User: What surface does this small helical binder cover on its target, a cyclophilin-like domain-containing protein from Bacillaceae?

Target: MENVKIKLTFNTEEVIVNMYDNSASRDFLAQLPLTVTLEDYIEKEKISILGEKLSVDTVTAESQSQRGDFAYYSPWGNIAIFYEGLADSTSDLIILGEIETGKETYESIQADFTVHILALF

Starting binder: NIVEQLRERNRELFREYEAKLNANRGSSKKEKRKIRDAFNRAERKALSELYAEYKAAGGDELSLEEQKELYRIFKEYAEKFDELMAQ

A model of the two together, with the target as the first chain:
Amino acid sequence: MENVKIKLTFNTEEVIVNMYDNSASRDFLAQLPLTVTLEDYIEKEKISILGEKLSVDTVTAESQSQRGDFAYYSPWGNIAIFYEGLADSTSDLIILGEIETGKETYESIQADFTVHILALF
Amino acid sequence: NIVEQLRERNRELFREYEAKLNANRGSSKKEKRKIRDAFNRAERKALSELYAEYKAAGGDELSLEEQKELYRIFKEYAEKFDELMAQ
């Protein structure tokens, strides 16, 4: 089976993400299409709080993130895209996928911005 | 409750890292950012420990309101730290 991809679009830019197959990623895909506002958090990640929880029952949390990770942080209920990973243990971070292309497009944006997210089959 | 426990822990952490920042007022912006990053890591670790204890004690899944409040606490302290760095 082909891996599911999603596309984030904003302005004239596109970010393509290869989605992993786990309970959280399936729940996220079921919410698409979405329009969300991404905001910067401490100059390391862009985040948006989701209106619905993702199931994390069968997913192993990661202790670290890397540039290009697409993740869900269960204590806040947000998705995140990292442009400078968290070096520390973040035991409640669930990796949903990895950015394939477009990592550079959002790193320089300091203001909040609207992103349209949809699945590619 | 986990929200009030985090609020108390973050207050304590902020005072500790405020003191570290004040001791380094003459340092470069890059060095001050390292102190901010260490504060954020300590906050995240504190939440991870509290949440693990909460789950081990049989705590229910966090509500959407609890998730929002936990984020708001972190956001407030990030803003406070940025204000300190600007002094």

Reply: It covers a patch of strands and loops, where the target's Tyr41, Ile42, Ile47, Ile49, Pro75 and Trp76 offer nonpolar surface among charged residues such as Glu39, Glu43, Lys44, Glu45, Lys53, Asp88 and Asp92. The binder meets it with its second and third helices and the loop between them. All structures and binding changes here are computed, not measured.

User: How would you characterise the impact on the bound state of changing the binder's aspartate 37 to alanine, arginine 44 to glutamine, glutamate 61 to aspartate and phenylalanine 74 to tryptophan?

Reply: It is predicted to be greatly destabilised, so the starting design stays. There, Asp37 and Arg44 form salt bridges with the target's Lys44 and Glu45, Phe74 rests on its Trp76, and Glu61 grazes its Lys53. The variant cannot be placed reliably. Losing those charge pairs could contribute, but no substitution is isolated.

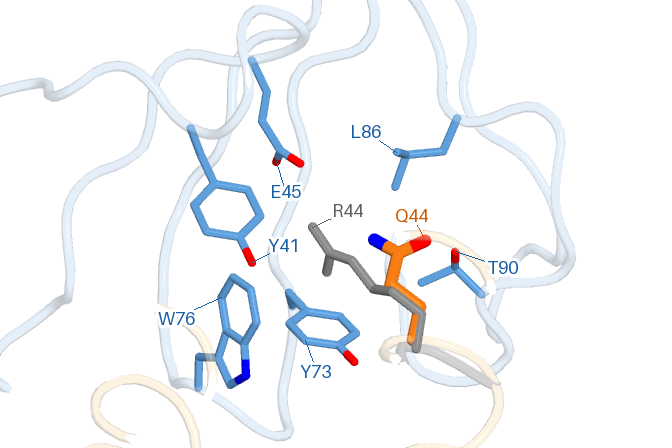
Arginine 44 to glutamine, overlaid on the earlier pose near the target's Glu45 and Trp76, with the old side chain gray, the new one orange and target residues blue. Throughout, dashed lines are the polar contacts of just the one model drawn; the text goes by what most predictions agree on, which may be fewer bonds.

User: What's the effect on binding of serine 63 to alanine?

Reply: Neutral, by prediction, and it is not kept. Either residue in this binder loop only brushes the target's Lys53, so the hydroxyl seems to contribute little.

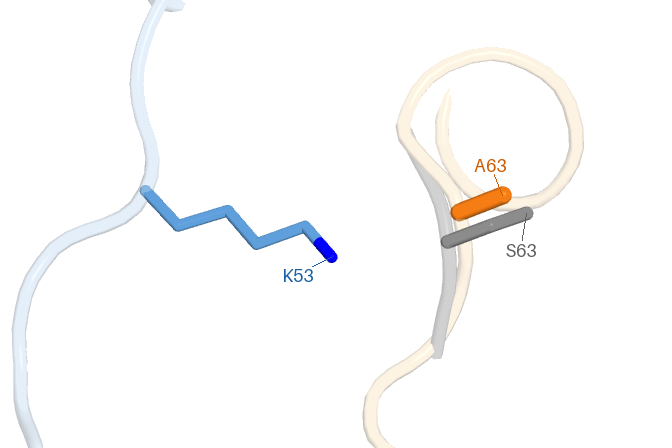
Serine 63 to alanine, beside the target's Lys53.

User: Does glutamine 67 to arginine tend to improve or spoil binding?

Reply: It is predicted to improve it, making this the best design so far. On the third helix, Gln67 hydrogen-bonds to the backbone of the target's Ser74 and touches Pro75 and Trp76. Arg67 instead bonds to the target backbone at Leu50, Gly51 and Trp76, lying against Lys53 and Trp76. Its long reach and multiple donor groups probably suit these backbone carbonyls. The binder's Tyr51 also gains a hydrogen bond to the target's Lys53, while its Leu62 loses one.

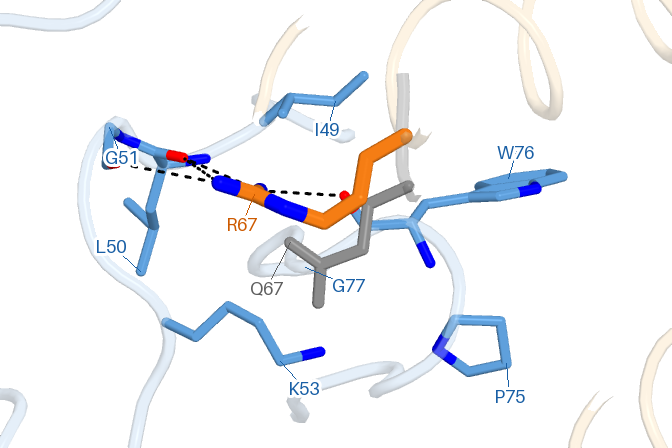
Glutamine 67 to arginine, among the target's Leu50, Gly51, Lys53 and Trp76.

User: What's the binding verdict on arginine 44 to glutamine alone?

Reply: Unfavorable: weaker predicted binding than the best design so far, so arginine stays. From the second helix, Arg44 pairs with the target's Glu45 and leans on Tyr73 and Trp76. The shorter, uncharged glutamine makes only glancing contacts, and the binder's Lys55 also loses its salt bridge to the target's Asp92. The position appears to need charge, reach or both.

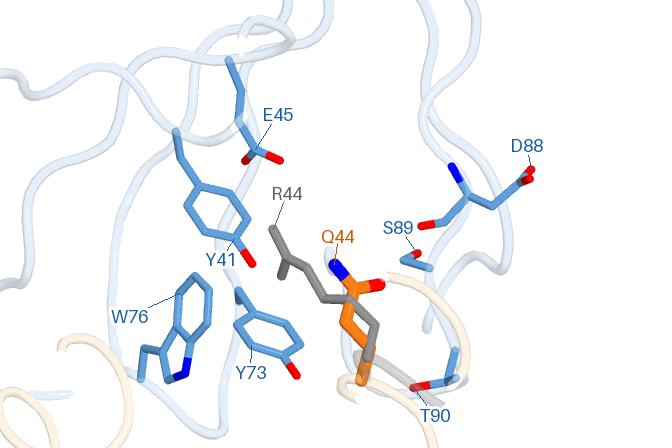
Arginine 44 to glutamine, near the target's Glu45, Tyr73 and Trp76.

User: If leucine 47 to valine, lysine 68 to proline, phenylalanine 74 to tryptophan and alanine 78 to leucine went in, would the complex be more or less stable?

Reply: Much less stable in the prediction, and none is kept. Beforehand, Leu47 nestles against the target's Tyr73, Pro75 and Trp76, and Phe74 against Tyr41 and Trp76, while Lys68 and Ala78 skim Ile49 and Ile42. No dependable arrangement emerges afterwards. Proline may disrupt the third helix and the larger side chains may crowd the interface, but these effects cannot be separated.

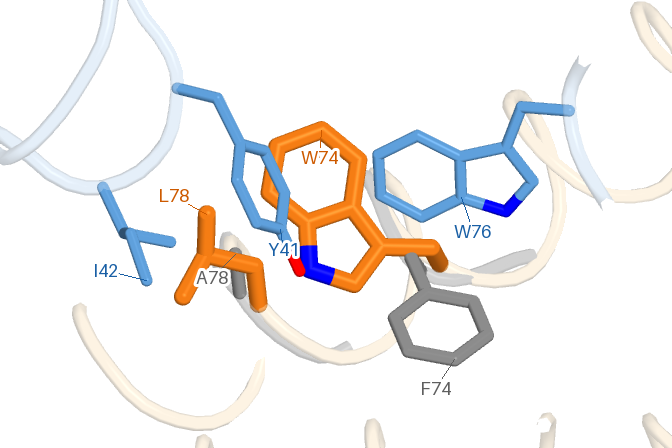
Phenylalanine 74 to tryptophan and alanine 78 to leucine, overlaid on the earlier pose by the target's Tyr41, Ile42 and Trp76.

User: What is the net effect on binding when the best design so far takes arginine 33 to lysine?

Reply: No net effect is predicted, and arginine stays. Although Arg33 pairs with the target's Glu43 in the starting design, it has no persistent contact by now, and neither does lysine.

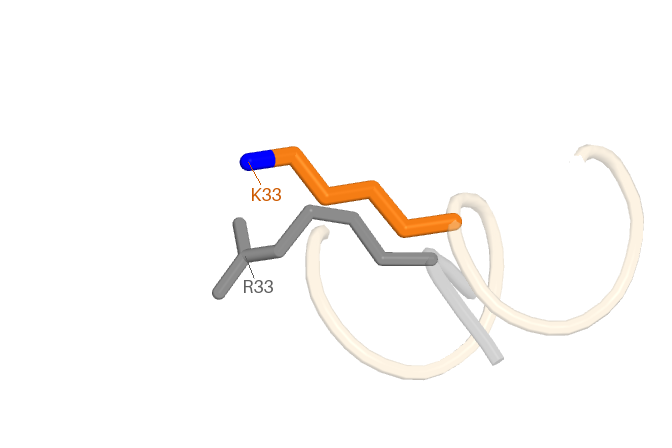
Arginine 33 to lysine, with no target residue close enough to draw.

User: What does phenylalanine 74 to tyrosine do to the bound state?

Reply: It is computed to destabilise it, so it is dropped. Both rings sit against the target's Tyr41 and Trp76, and the binder's Tyr51 even gains a hydrogen bond to the target's Ser74. The contacts do not explain the loss, though the added hydroxyl may fit poorly at the ring's tip.

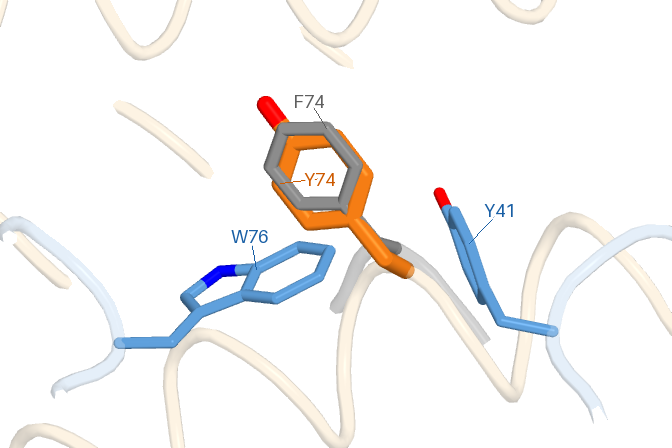
Phenylalanine 74 to tyrosine, beside the target's Tyr41 and Trp76.

User: How does glutamate 79 to alanine affect binding?

Reply: Neutral, as modelled, so it is left out. Neither residue at this third-helix position holds on to the target. The binder's Asn40 and Lys55 lose contact with the target's Ile42 and Asp92, at no evident cost.

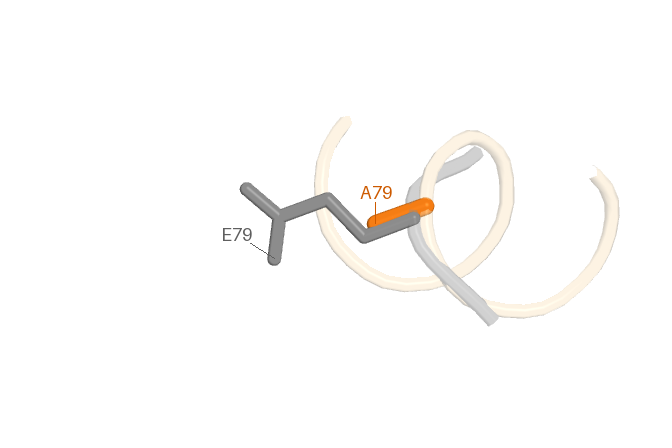
Glutamate 79 to alanine, with no target residue within drawing range.

User: Do aspartate 37 to histidine, asparagine 40 to glutamine, arginine 44 to tyrosine and phenylalanine 74 to leucine together improve or spoil binding?

Reply: They are predicted to spoil it badly, and are discarded. The original residues engage the target's Lys44, Ile42, Glu45 and Trp76, respectively, whereas the variant has no trustworthy placement. Histidine and tyrosine cannot reproduce the salt bridges of Asp37 and Arg44, which is a plausible cause, though not an isolated one.

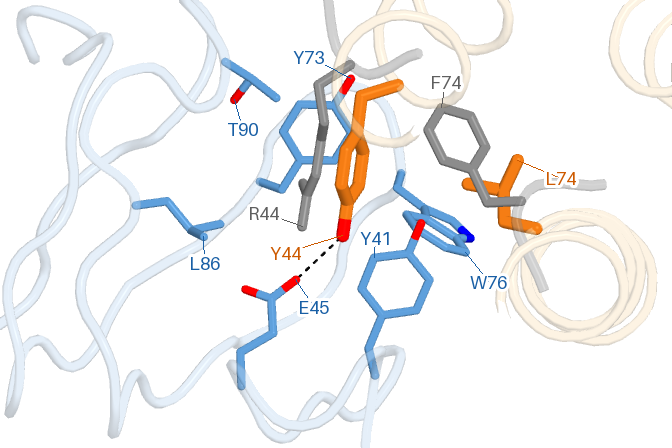
Arginine 44 to tyrosine and phenylalanine 74 to leucine, near the target's Tyr41, Glu45 and Trp76.

User: What's the verdict on phenylalanine 74 to glutamine?

Reply: Indifferent: no real change in predicted binding, so the best design so far stands. Glutamine gives up the ring's contact with the target's Tyr41 but stays against Trp76 and hydrogen-bonds to it. Elsewhere, the binder's Lys75 gains a bond to the backbone of the target's Asp40, while its Asp37 loses a salt bridge. These gains and losses seem to cancel, so an aromatic ring is not required here.

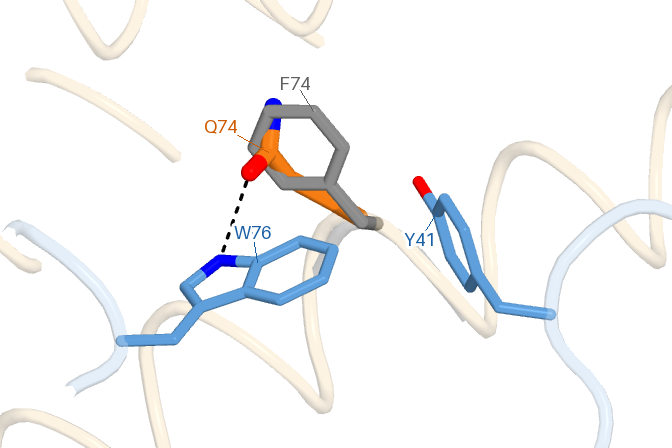
Phenylalanine 74 to glutamine, beside the target's Tyr41 and Trp76.

User: With asparagine 10 to serine, leucine 21 to isoleucine, arginine 41 to phenylalanine and phenylalanine 74 to glutamine, would the complex be more or less stable?

Reply: More stable, the prediction says, and all four carry forward into the best design so far. Arg41 has only been grazing the target's Ala87, whereas Phe41 lies against Asp88. Gln74 again bonds to the target's Trp76, and the binder's Arg44 backbone and Ser48 gain hydrogen bonds to the target's Tyr73. Positions 10 and 21, on the first helix, have no lasting target contact. Since Gln74 alone is neutral, the other substitutions probably matter, but none can be credited individually.

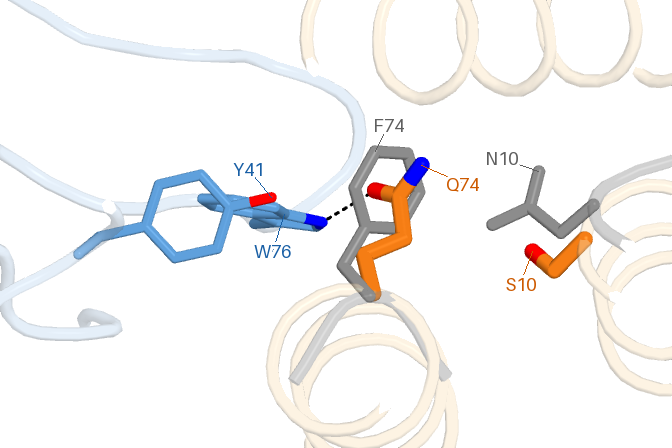
Phenylalanine 74 to glutamine and asparagine 10 to serine, with the target's Tyr41 and Trp76.

User: What is the net effect of arginine 36 to tyrosine?

Reply: A net loss in predicted binding, so arginine stays. On the second helix, Arg36 lies along the target's Ile42, hydrogen-bonds to its backbone and pairs with Glu43. Tyrosine merely brushes Ile42, and the binder's hydrogen bonds to the target's Tyr73 vanish too. This acidic loop seems to prefer a flexible, positive donor to a neutral ring.

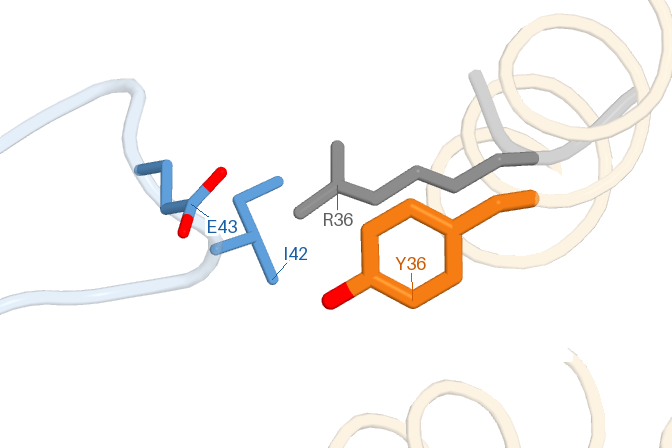
Arginine 36 to tyrosine, by the target's Ile42 and Glu43.

User: How does the bound state respond to arginine 44 to asparagine, leucine 62 to alanine, leucine 64 to alanine and leucine 70 to methionine?

Reply: It is strongly destabilised in the model, and none is kept. Asn44 hydrogen-bonds to the target's Tyr73 but lacks arginine's hold on Glu45, Trp76 and Thr90. Ala62 loses a faint contact with the target's Lys53 and Pro75, Ala64 loosens against Gly51, and Met70, like leucine, only skims Trp76. The binder's Arg36 also lets go of the target's Glu43. The loss fits the earlier result for Gln44, though the other substitutions may share the blame.

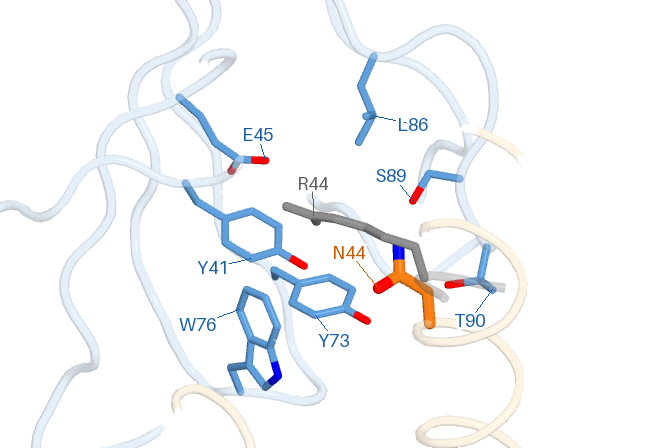
Arginine 44 to asparagine, near the target's Glu45, Tyr73, Trp76 and Thr90.

User: What's the effect of asparagine 40 to aspartate, alanine 78 to isoleucine, phenylalanine 81 to isoleucine and methionine 85 to isoleucine?

Reply: Negative, as predicted, so they are dropped. Asp40 keeps touching the target's Ile42 and adds a hydrogen bond to Tyr41, and Ile78 meets Ile42 more fully than alanine does. Positions 81 and 85 stay clear of the target. However, the binder's Arg36 loses the target's Glu43, and its Arg44 loses Thr90 and the bond to Tyr73. The local gains may come at the expense of the second helix's fit.

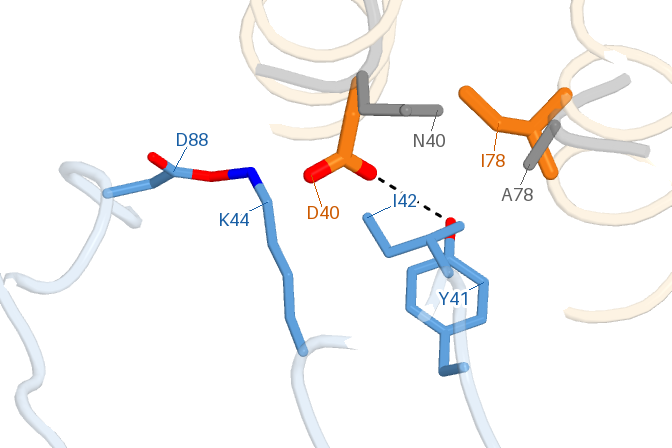
Asparagine 40 to aspartate and alanine 78 to isoleucine, near the target's Tyr41 and Ile42.

User: Does glutamate 31 to alanine tend to help or harm binding?

Reply: It seems to do neither in the prediction, and is not adopted. This second-helix position makes no regular target contact with or without its charge.

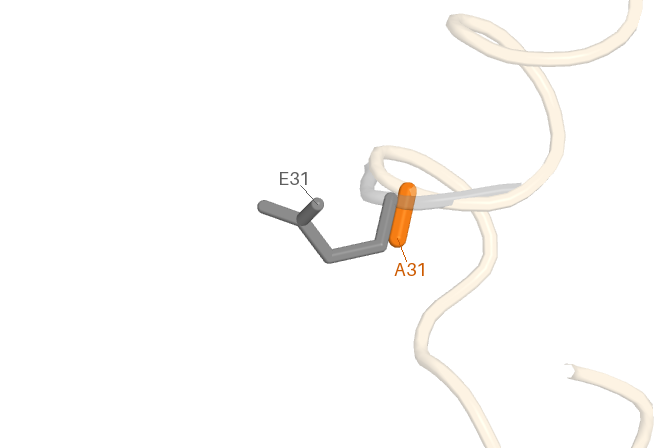
Glutamate 31 to alanine, with no target residue near enough to show.

User: What's the binding verdict on phenylalanine 41 to tyrosine?

Reply: Indifferent: predicted binding hardly changes, and phenylalanine stays. Tyrosine keeps the contact with the target's Asp88, reaches Leu86 and hydrogen-bonds to the backbone of Ala87. That bond may only replace one with water, leaving either ring equally suitable.

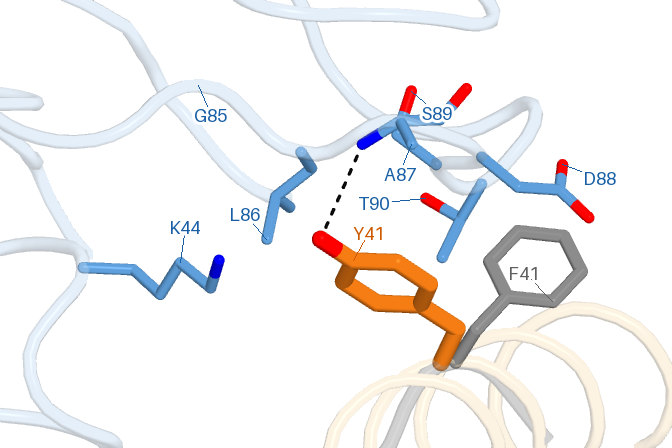
Phenylalanine 41 to tyrosine, by the target's Leu86, Ala87 and Asp88.

User: Would glutamate 69 to alanine make the complex more or less stable?

Reply: About equally stable, as computed, so glutamate remains. Neither residue engages the target from this spot on the third helix. The neighbouring Lys68 slips off the target's Ile49 without apparent penalty.

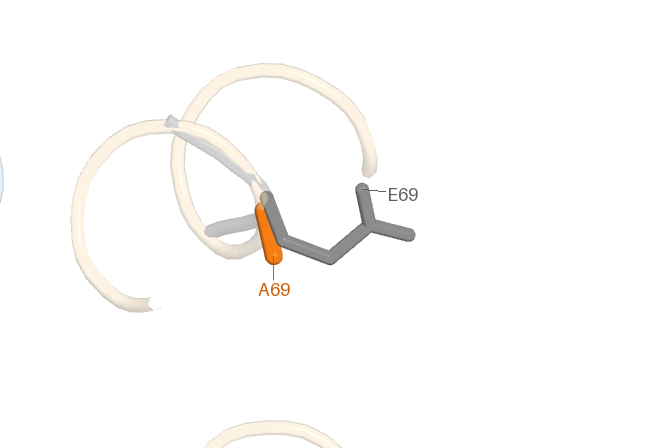
Glutamate 69 to alanine, with no target residue close enough to appear.

User: What is the net effect of phenylalanine 41 to isoleucine, tyrosine 51 to methionine, leucine 62 to aspartate and leucine 70 to asparagine?

Reply: A net loss of binding is predicted, and the best design so far stands. Ile41 still meets the target's Asp88, Met51 keeps Pro75 but loses Ser74, and Asn70 only grazes Trp76. Asp62 turns a faint contact with the target's Lys53 into a salt bridge. Meanwhile the binder's Arg36, Arg44 and Leu47 lose the target's Glu43, Thr90 and Trp76, respectively. The new charge pair apparently cannot offset a looser second helix.

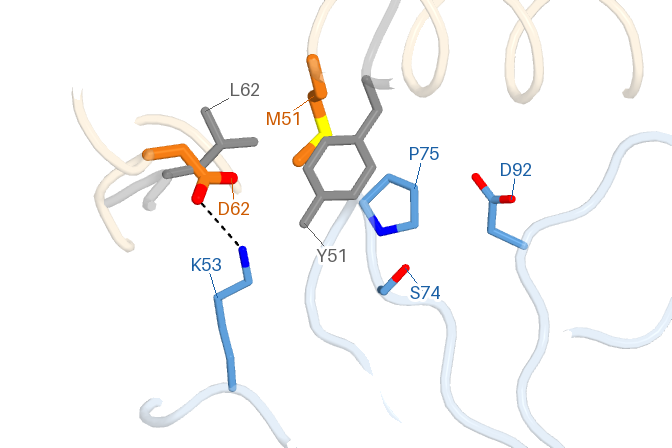
Tyrosine 51 to methionine and leucine 62 to aspartate, near the target's Lys53, Ser74 and Pro75.

User: How would you characterise the bound state after arginine 44 to tryptophan, serine 48 to phenylalanine, arginine 67 to glutamate and glutamine 74 to leucine?

Reply: It is predicted to be severely destabilised, and none is kept. Beforehand, Arg44 pairs with the target's Glu45, Ser48 hydrogen-bonds to Tyr73 and Asp92, Arg67 to the backbone at Leu50, Gly51, Trp76 and Gly77, and Gln74 to Trp76. The variant finds no convincing placement. Glutamate cannot donate to backbone carbonyls and the new rings may crowd the site, though each one's share is unknown.

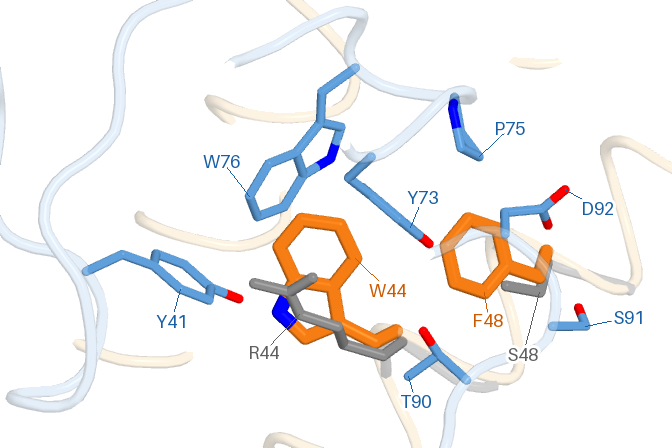
Arginine 44 to tryptophan and serine 48 to phenylalanine, overlaid on the earlier pose near the target's Tyr73, Trp76 and Asp92.

User: Which design is best overall?

Reply: The one combining glutamine 67 to arginine with asparagine 10 to serine, leucine 21 to isoleucine, arginine 41 to phenylalanine and phenylalanine 74 to glutamine. It is predicted to bind far better than the start, with a confidently modelled interface.

Final binder: NIVEQLRERSRELFREYEAKINANRGSSKKEKRKIRDAFNFAERKALSELYAEYKAAGGDELSLEERKELYRIQKEYAEKFDELMAQ

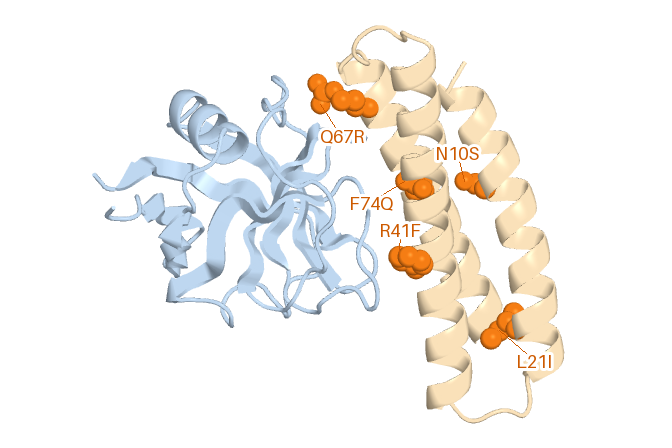
The final complex, with the target pale blue, the binder pale orange and side chains that differ from the start as orange spheres.

User: What does this target want from a binder?

Reply: The predictions favor long, positive hydrogen-bond donors at binder positions 36, 44 and 67. These arginines serve the target's Ile42 and Glu43, its Glu45 and Trp76, and its backbone around Leu50 and Gly77, respectively.

Nonpolar coverage comes from the binder's Leu47 and Tyr51 over the target's Pro75, and from its Tyr71 against the target's Tyr41, Ile47, Ile49 and Trp76. The binder's Ser48 and Asp37 add polar links. These roles rest on modelled contacts, since none of the five is varied alone.

Binder position 41 accepts phenylalanine or tyrosine, and 74 accepts phenylalanine or glutamine. The predictions discourage tyrosine at 36 or 74, replacing Arg44 with a neutral residue, and combinations that add contacts while loosening the second helix.